# A minibinder against an SGNH/GDSL hydrolase family protein

The target was an SGNH/GDSL hydrolase family protein from Alphaproteobacteria, or possibly one domain of it.

Target sequence: MARILVYGDSNSWGYEPVKGTRFPTGTRWPTVMHAQLGSDWELIEEAMNGRTTAFEDPIEPFRNGATYLPPCLLSQNPIDVVIIALGVNDLKRRFSLSAYDIASGAGRLAGLVRTYATDPSGLPPHVILVAPAPLSRLSHLSDMFAGGTETSLDLKEKFEDKARELNVSCIAMGDSISYSDLDGIHLDAEGHQIWGQRMAVFVRSVMTQKMPPAIG

Starting binder, 63 residues: SKMTREEQIDAVLDEIETLRKQIYAIFNGADGSSSNMTKEEKKRYTQLHKAWEKAVDELAELQ

Modelled complex:
């Protein structure tokens, strides 16, 4: 049984745009992905609204993804795959980050996975970085994310660069789906369905390359 | 066969997943060291890796 950890934010938690209620099992994308991967997989959901990659939020406590990831990994080991689906909250104006810095934060999390997580064979888990999609229409979130839409346009490139640097996998959400125009940062139910299905296909593809060493 | 390209891809992915499970079973049974494998386990492990390489090449041709 392979174990897949989703380390994410409100989109992975299943935050319904505007309403803020949690989409149920069968709707939120990690559970959609899991259903498609099948019963040979165990899903570990570790998503939290407002989580950043590696940046301390002076307004909303306990949002720094780099702080919680080590104890999370130690608690959840052994792990075969870690999906790092973070970076949207890093776009908030209060952090004033470039796309390069946000990708660097995601890269730091990949390093923490290599340090603190092992699969059942004692080998490193496979790491997948998810580059956030470009922001959609922000409406009531415009002040919180001021300037974030422009920065978000560069996230795909910078995440892909970081993943190549670290030799980890990367997938850009924006190639498959956009956030709902209701608030510009959250997937609606249809978006969750599409994204979960796409992630299942991607996970199967990257797992073809994860092997113990050959003899010799 | 009347299989579509998508069905062919899925079949090869299933084969790869099966090969990976078999390889990991031998690796873990040997505590992650080839020195702990029997002669027969080493032979099977090598055969499985070769089969895996072939399946990955087949997947690349389908994509």
């Amino acid at each position: 049984m392979a174990r897949i950890l989703v380390y994410g934010d409100s989109n992975s938690w299943g935050y319904e745009p505007v309403k803020g209620t949690r989409f149920p099992t069968g709707t939120r994308w990690p559970t959609v992905m899991h259903a498609q991967l099948g019963s040979d997989w165990e899903l570990i959901e570790e998503a939290m609204n407002g989580r950043t990659t590696a940046f301390e939020d002076p307004i909303e406590p306990f949002r720094n993804g780099a702080t919680y990831l080590p104890p999370c990994l130690l608690s959840q080991n052994p792990i075969d795959v870690v999906i790092i689906a973070l970076g949207v909250n890093d776009l908030k104006r209060r952090f004033s980050l470039s796309a390069y810095d946000i990708a660097s934060g995601a890269g730091r999390l990949a390093g923490l996975v290599r340090t603190y997580a092992t699969d059942p064979s004692g080998l490193p888990p496979h790491v997948i970085l998810v580059a956030p999609a470009p922001l959609s229409r922000l409406s009531h979130l415009s002040d919180m994310f001021a300037g974030g839409t422009e920065t978000s346009l560069d996230l795909k490139e910078k995440f892909e660069d970081k993943a190549r640097e670290l030799n980890v996998s990367c997938i850009a959400m924006g190639d498959s789906i956009s956030y709902s125009d209701l608030d510009g940062i959250h997937l609606d139910a249809e978006g969750h369905q599409i994204w979960g299905q796409r992630m299942a296909v991607f996970v199967r593809s990257v797992m073809t390359q994860k092997m113990p060493p050959a003899i010799g | 066969s009347k299989m579509t390209r998508e069905e062919q891809i899925d079949a090869v992915l299933d084969e790869i997943e099966t090969l990976r499970k078999q390889i990991y079973a031998i690796f873990n049974g040997a505590d992650g060291s080839s020195s702990n494998m029997t002669k027969e386990e080493k032979k099977r492990y090598t055969q499985l890796h070769k089969a895996w390489e072939k399946a990955v090449d087949e997947l690349a041709e389908l994509q």

The site comprised the end of a target helix (R204, M207, T208, Q209), the loop following it (K210 to I215), and further loop residues at D40 and P120 to L123. The binder faced it with two helices and their connecting loop.

All structures and changes in binding were computed, and none was measured. Each step placed one binder mutation in the reference, meaning the best design up to that point.

1. When E17R was introduced into the starting design, predicted binding declined. E17, on the binder's first helix, had formed a salt bridge with target R204. Arginine reversed the charge and probably repelled that partner, although the variant could not be placed on the target reliably enough to show this. The start remained the reference.

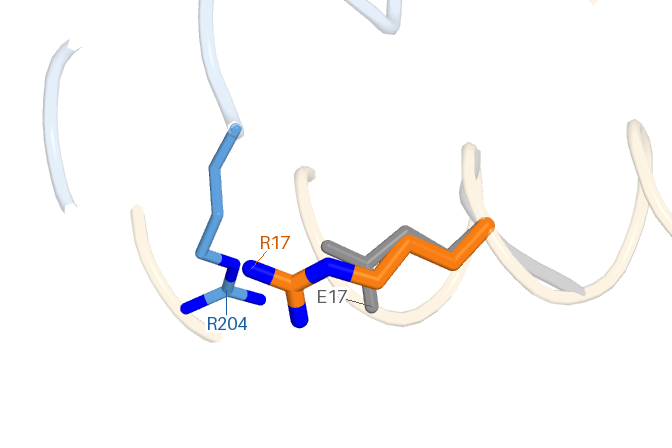
E17R overlaid on the reference pose near target R204, with the old side chain gray, the new one orange and target residues blue. Each close-up shows one of several predicted models, with close polar atoms joined by dashes; the discussion ignores those that don't recur across predictions.

2. Binding was modelled for D14N, which hurt it. D14, about a turn earlier on the same helix, had also paired with target R204. Asparagine is similar in size but neutral, so lost charge attraction was the likely cause. The variant's own contacts were uncertain, and D14 stayed.

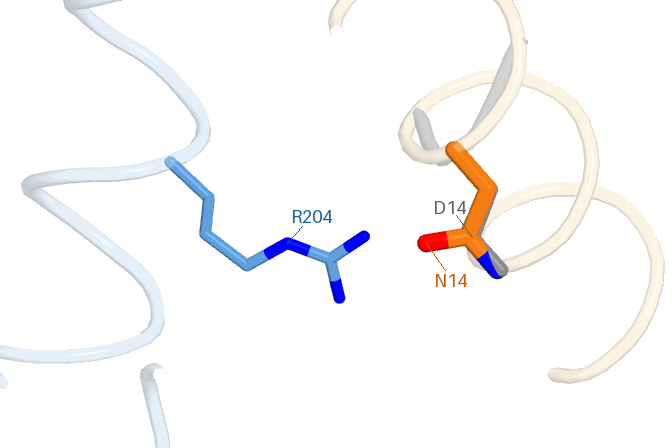
D14N overlaid on the reference pose, beside target R204.

3. Against the target, the L13S variant was predicted to perform worse than the reference. L13 on the first helix had rested against target R204, whose long side chain offers a nonpolar surface as well as a charge. No dependable arrangement emerged for the variant, but serine was probably too small and polar to cover that surface. Leucine was kept.

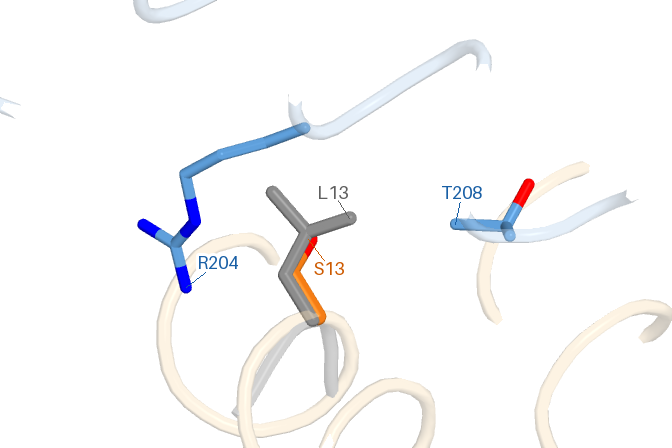
L13S superimposed on the reference pose, with target R204 and T208.

4. When R20D was introduced, predicted binding declined sharply. From the first helix, R20 had hydrogen-bonded to the backbone of target M207 and K210 and lain against target M207 and M211. Aspartate is much shorter and cannot donate hydrogen bonds to backbone carbonyls, so it plausibly lost both roles. Its placement was unresolved, and the mutation was dropped.

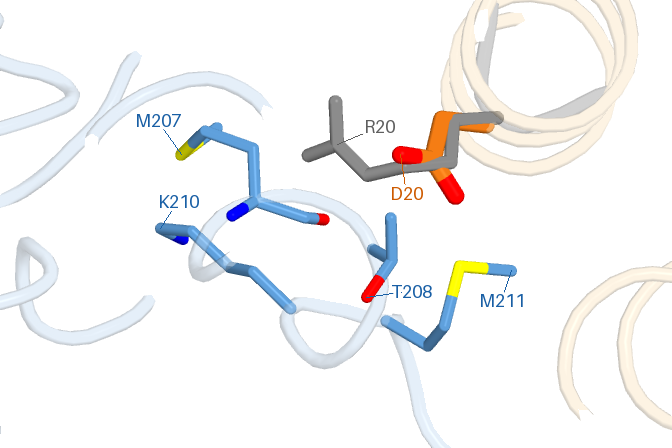
R20D overlaid on the reference pose, with target M207, T208, K210 and M211.

5. Binding was computed for S34L, which helped it. In the binder's connecting loop, both serine and leucine touched target I215, but leucine presumably made a better hydrophobic partner for isoleucine. Elsewhere, binder H49 gained contact with target M211, while binder F27 lost contact with target L123. The S34L design became the reference.

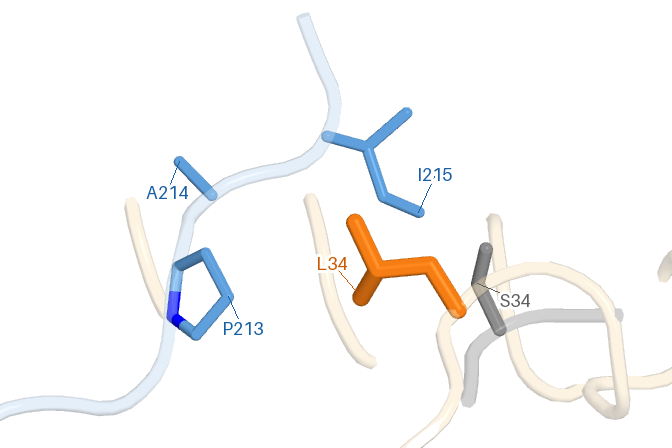
S34L with target P213, A214 and I215.

6. The H49Y variant was predicted to perform better than this new reference. H49, on the second helix, had touched target M211 and A214 and hydrogen-bonded to the backbone of target P212. Tyrosine preserved these interactions and added packing against target P213. Aromatic rings often sit well against proline, which may explain the gain. H49Y was carried forward with S34L.

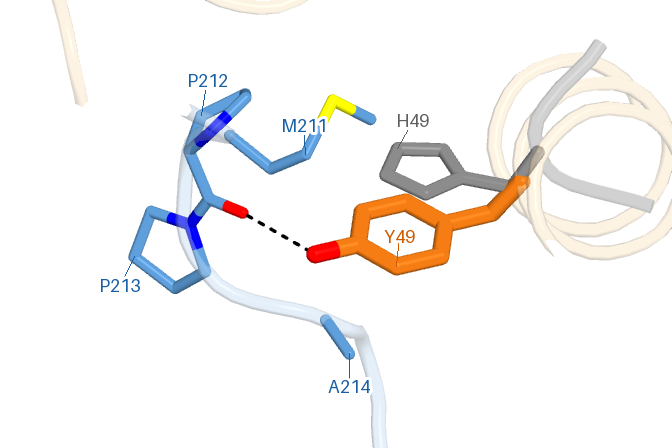
H49Y alongside target M211 to A214.

7. When W52L was introduced into the reference, predicted binding fell steeply. W52 on the second helix had hydrogen-bonded to the backbone of target T208 while pressing against target M211. Leucine is hydrophobic too, but lacks the broad indole ring and its NH donor, and either loss could have mattered. The modelled complex was unreliable, and W52 stayed.

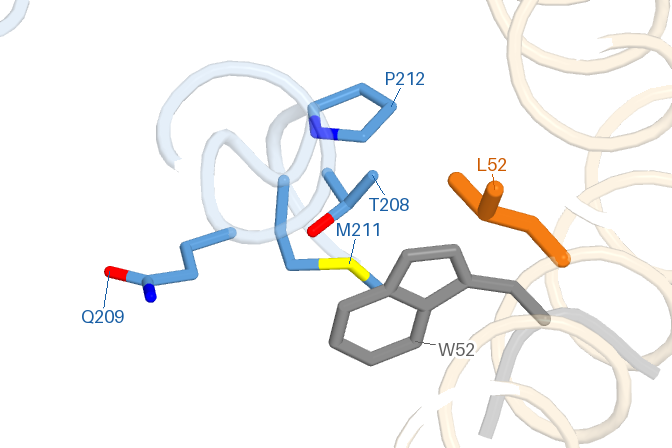
W52L with target T208, Q209, M211 and P212.

8. Binding was modelled for Y24N, which hurt it badly. In the reference, Y24 on the first helix nestled against target S121, M211 and P212 and hydrogen-bonded to the backbone of target K210. It thus spanned two target loops, a gap that asparagine was probably too small to fill. The variant had no clear binding geometry and was set aside.

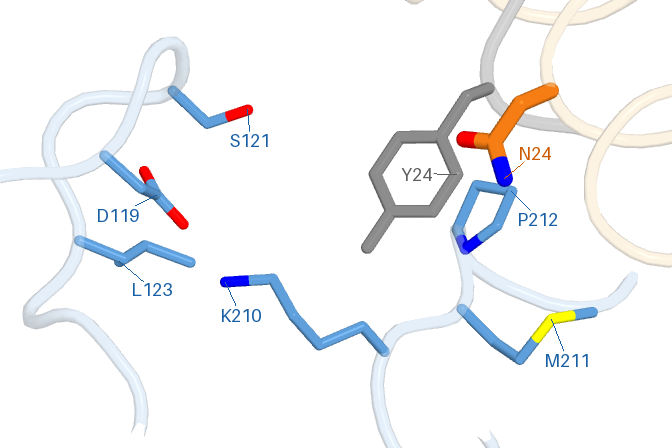
Y24N among target D119, S121, L123 and K210 to P212.

9. Against the target, the W52F variant was predicted to perform far worse than the reference. Phenylalanine kept an aromatic ring, but could not reproduce tryptophan's hydrogen bond to target T208 and offered less surface for target M211. Its actual contacts could not be assigned. Together with W52L, this suggested that being hydrophobic or aromatic was not enough here, and tryptophan remained.

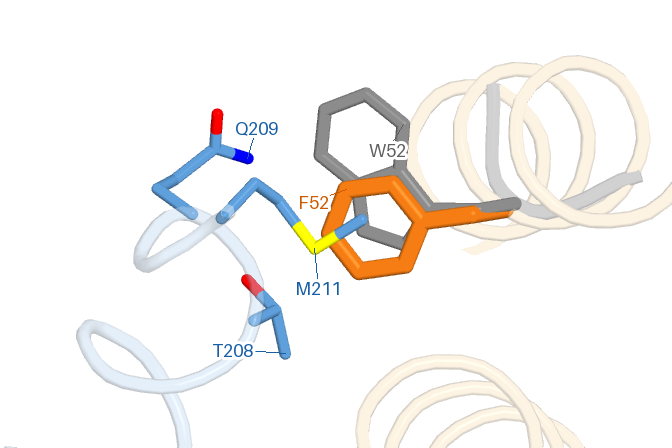
W52F superimposed on the reference pose, with target T208, Q209 and M211.

10. When F27Y was introduced, predicted binding held steady. Either ring at this first-helix position lay against target P212 and P213. Tyrosine exchanged contact with target S121 for target L123, which binder Y24 now reached as well. The shared packing on the prolines seemed to matter more than the added hydroxyl. The reference kept F27.

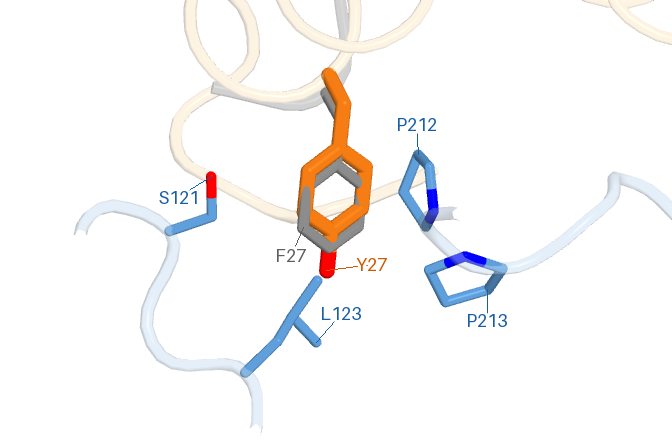
F27Y with target S121, L123, P212 and P213.

11. Binding was computed for Q63Y, which neither helped nor hurt it. The binder's last residue had only grazed target S205, whereas tyrosine formed a hydrogen bond with it. Such a bond at a chain end may gain little, because water competes for it and a mobile residue must be held still. Q63Y was not adopted.

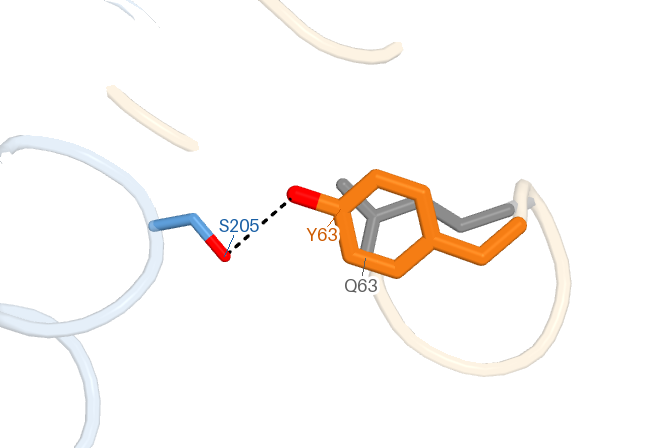
Q63Y beside target S205.

12. The G32Q variant was predicted to outperform the reference. Glycine in the connecting loop had made no consistent contact with the target. Glutamine hydrogen-bonded to the backbone of target P120 and leaned on target S121. Binder Y24 also gained packing against target L123, as did binder N28 against target S121, so the benefit may have come from a closer fit along this whole target loop. G32Q joined S34L/H49Y in the reference.

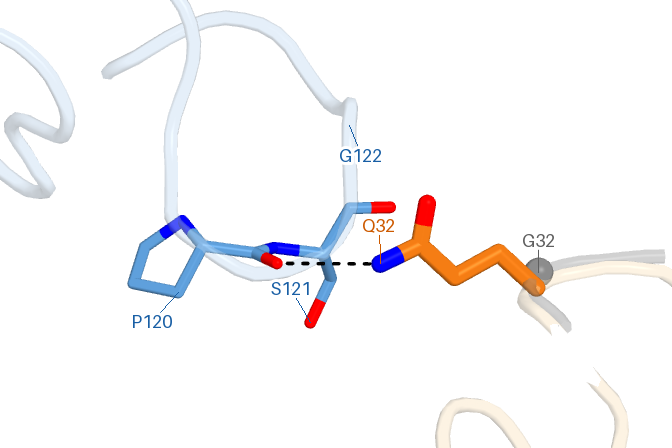
G32Q with target P120, S121 and G122.

13. When T46L was introduced into that reference, predicted binding declined. T46 on the second helix had scarcely reached target I215, and leucine settled against it. That looked like a reasonable hydrophobic pairing, so the contacts did not explain the decline. Threonine was retained.

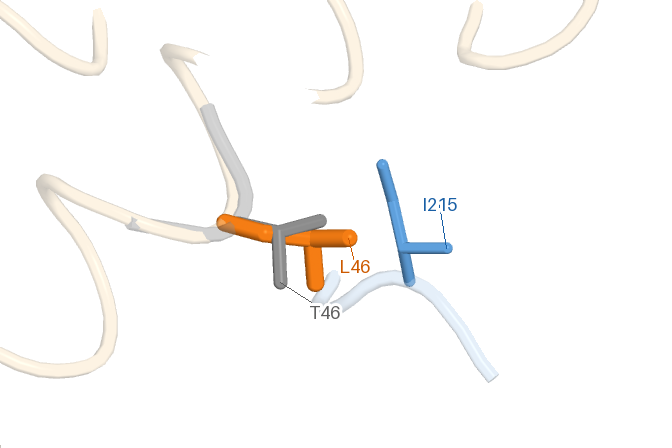
T46L beside target I215.

14. Binding was modelled again for W52L, now with G32Q present, and it again suffered greatly. The reference still had tryptophan bonded to the backbone of target T208 and resting on target M211, while the leucine variant found no convincing position. The added loop contacts apparently could not compensate, and W52 was kept.

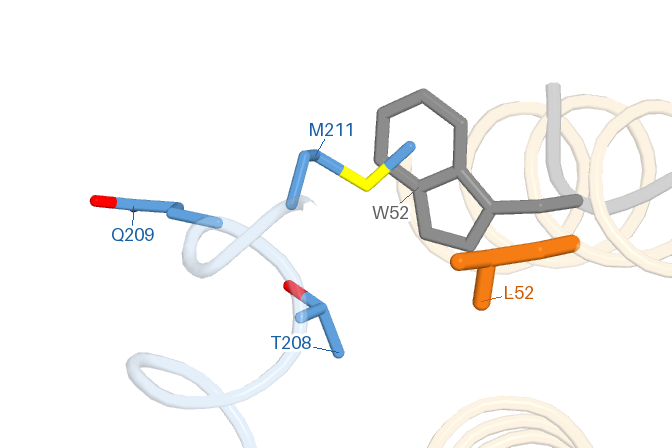
W52L with target T208, Q209 and M211.

15. Against the target, the Y49K variant was predicted to perform far worse than the reference. Y49 had covered target M211, P213 and A214 and bonded to the backbone of target P212. Lysine's contacts were uncertain. It can donate hydrogen bonds, but its flexible, charged chain probably made a poor substitute for the flat ring that histidine and tyrosine both supplied. Y49 stayed.

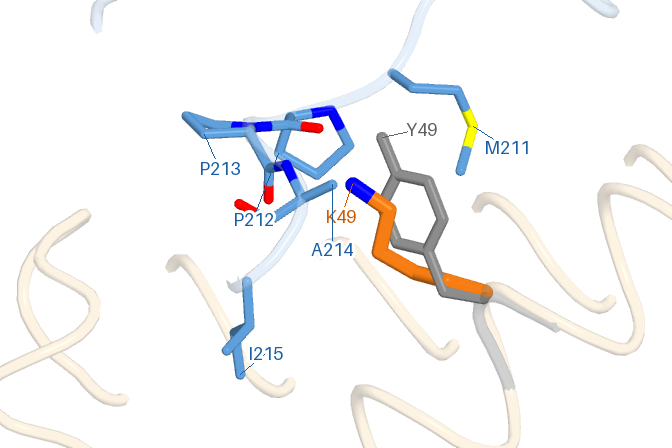
Y49K overlaid on the reference pose, alongside target M211 to I215.

16. When Y45I was introduced, predicted binding dropped a long way. Y45 on the second helix had hydrogen-bonded to the backbone of target P213 and lain against target I215. Isoleucine has neither the hydroxyl nor the reach of tyrosine. Without a trustworthy model of the complex, the effects of the two could not be separated. The mutation was discarded.

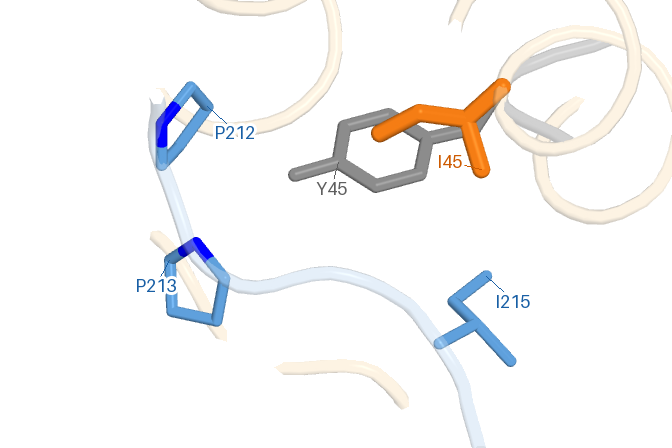
Y45I superimposed on the reference pose, with target P212, P213 and I215.

17. Binding was computed for Y24W, which left it about the same. Tryptophan kept the backbone bond to target K210 and the packing on target M211 and P212, but gave up target S121 and L123. Binder F27 and N28 also lost touch with target S121. In return, binder Y45 reached target P212, binder W52 reached target Q209, and binder Q63 hydrogen-bonded to target S205. These shifts may have cancelled out, and the reference kept Y24.

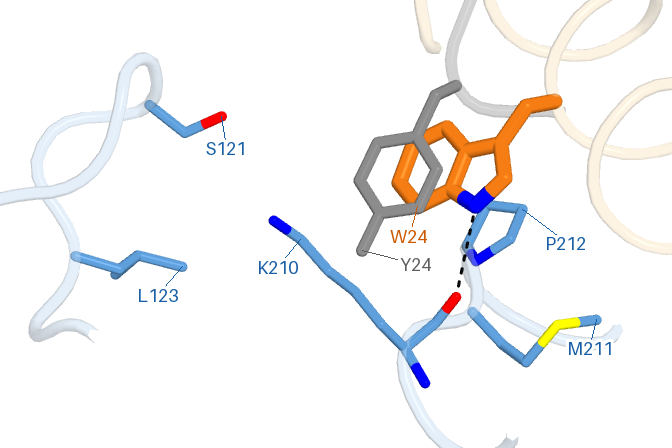
Y24W with target S121, L123 and K210 to P212.

18. The L13F variant was predicted to perform far worse than the reference. Leucine had still been in contact with target R204, and a larger, rigid ring may have crowded that spot, although the variant's placement was too uncertain to show a clash. Read with L13S, this suggested a preference for a nonpolar side chain of medium size. L13 remained.

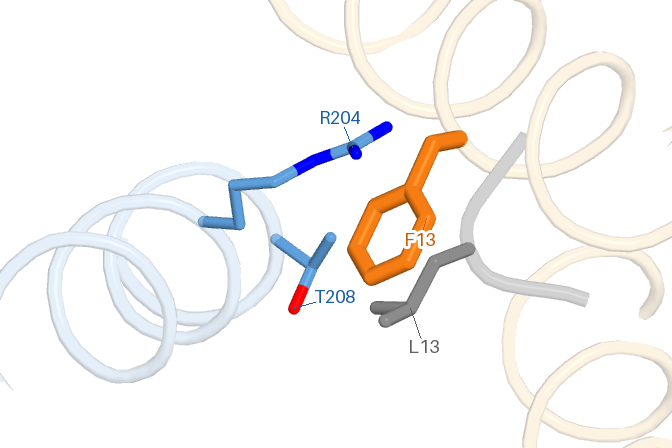
L13F with target R204 and T208.

The best design overall was G32Q/S34L/H49Y. It was predicted to bind far better than the start, and its interface was modelled with confidence.

Final sequence: SKMTREEQIDAVLDEIETLRKQIYAIFNGADQSLSNMTKEEKKRYTQLYKAWEKAVDELAELQ

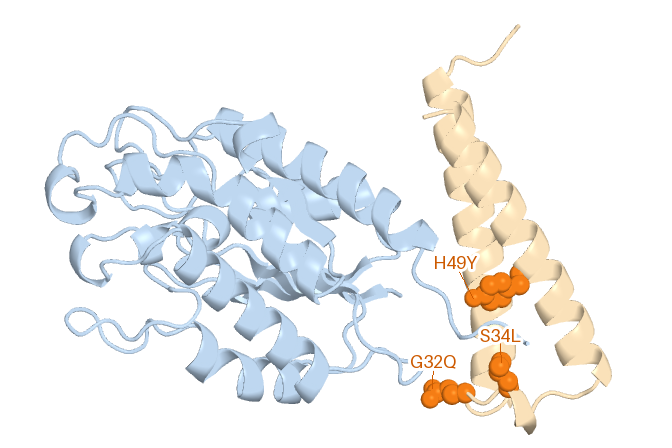
The whole final complex, with the target pale blue, the binder pale orange and the G32Q/S34L/H49Y side chains as orange spheres.

The predictions favored a binder that lined the target's T208 to I215 stretch with large side chains able both to pack and to hydrogen-bond to its backbone. Binder R20, Y24, Y45, Y49 and W52 all did so, and each had a replacement that caused a large predicted loss. Position 52 favored tryptophan over leucine or phenylalanine, and position 49 favored tyrosine over histidine and especially lysine. Position 24 accepted tyrosine or tryptophan, while nearby position 27 accepted phenylalanine or tyrosine against the target's prolines.

Around target R204, the predictions favored leucine at binder position 13 and acidic residues at 14 and 17, although the E17 salt bridge was not among the final design's contacts. In the binder's loop, they favored glutamine at 32, reaching target P120 and S121, and leucine at 34, against target P213 and I215.

They argued against shrinking the large backbone-binding residues, reversing the charge at binder position 17 or 20, neutralizing position 14, or making position 13 either small and polar or bulky. An extra contact alone was no guarantee of better predicted binding, since Q63Y added one without benefit and T46L added one and fared worse.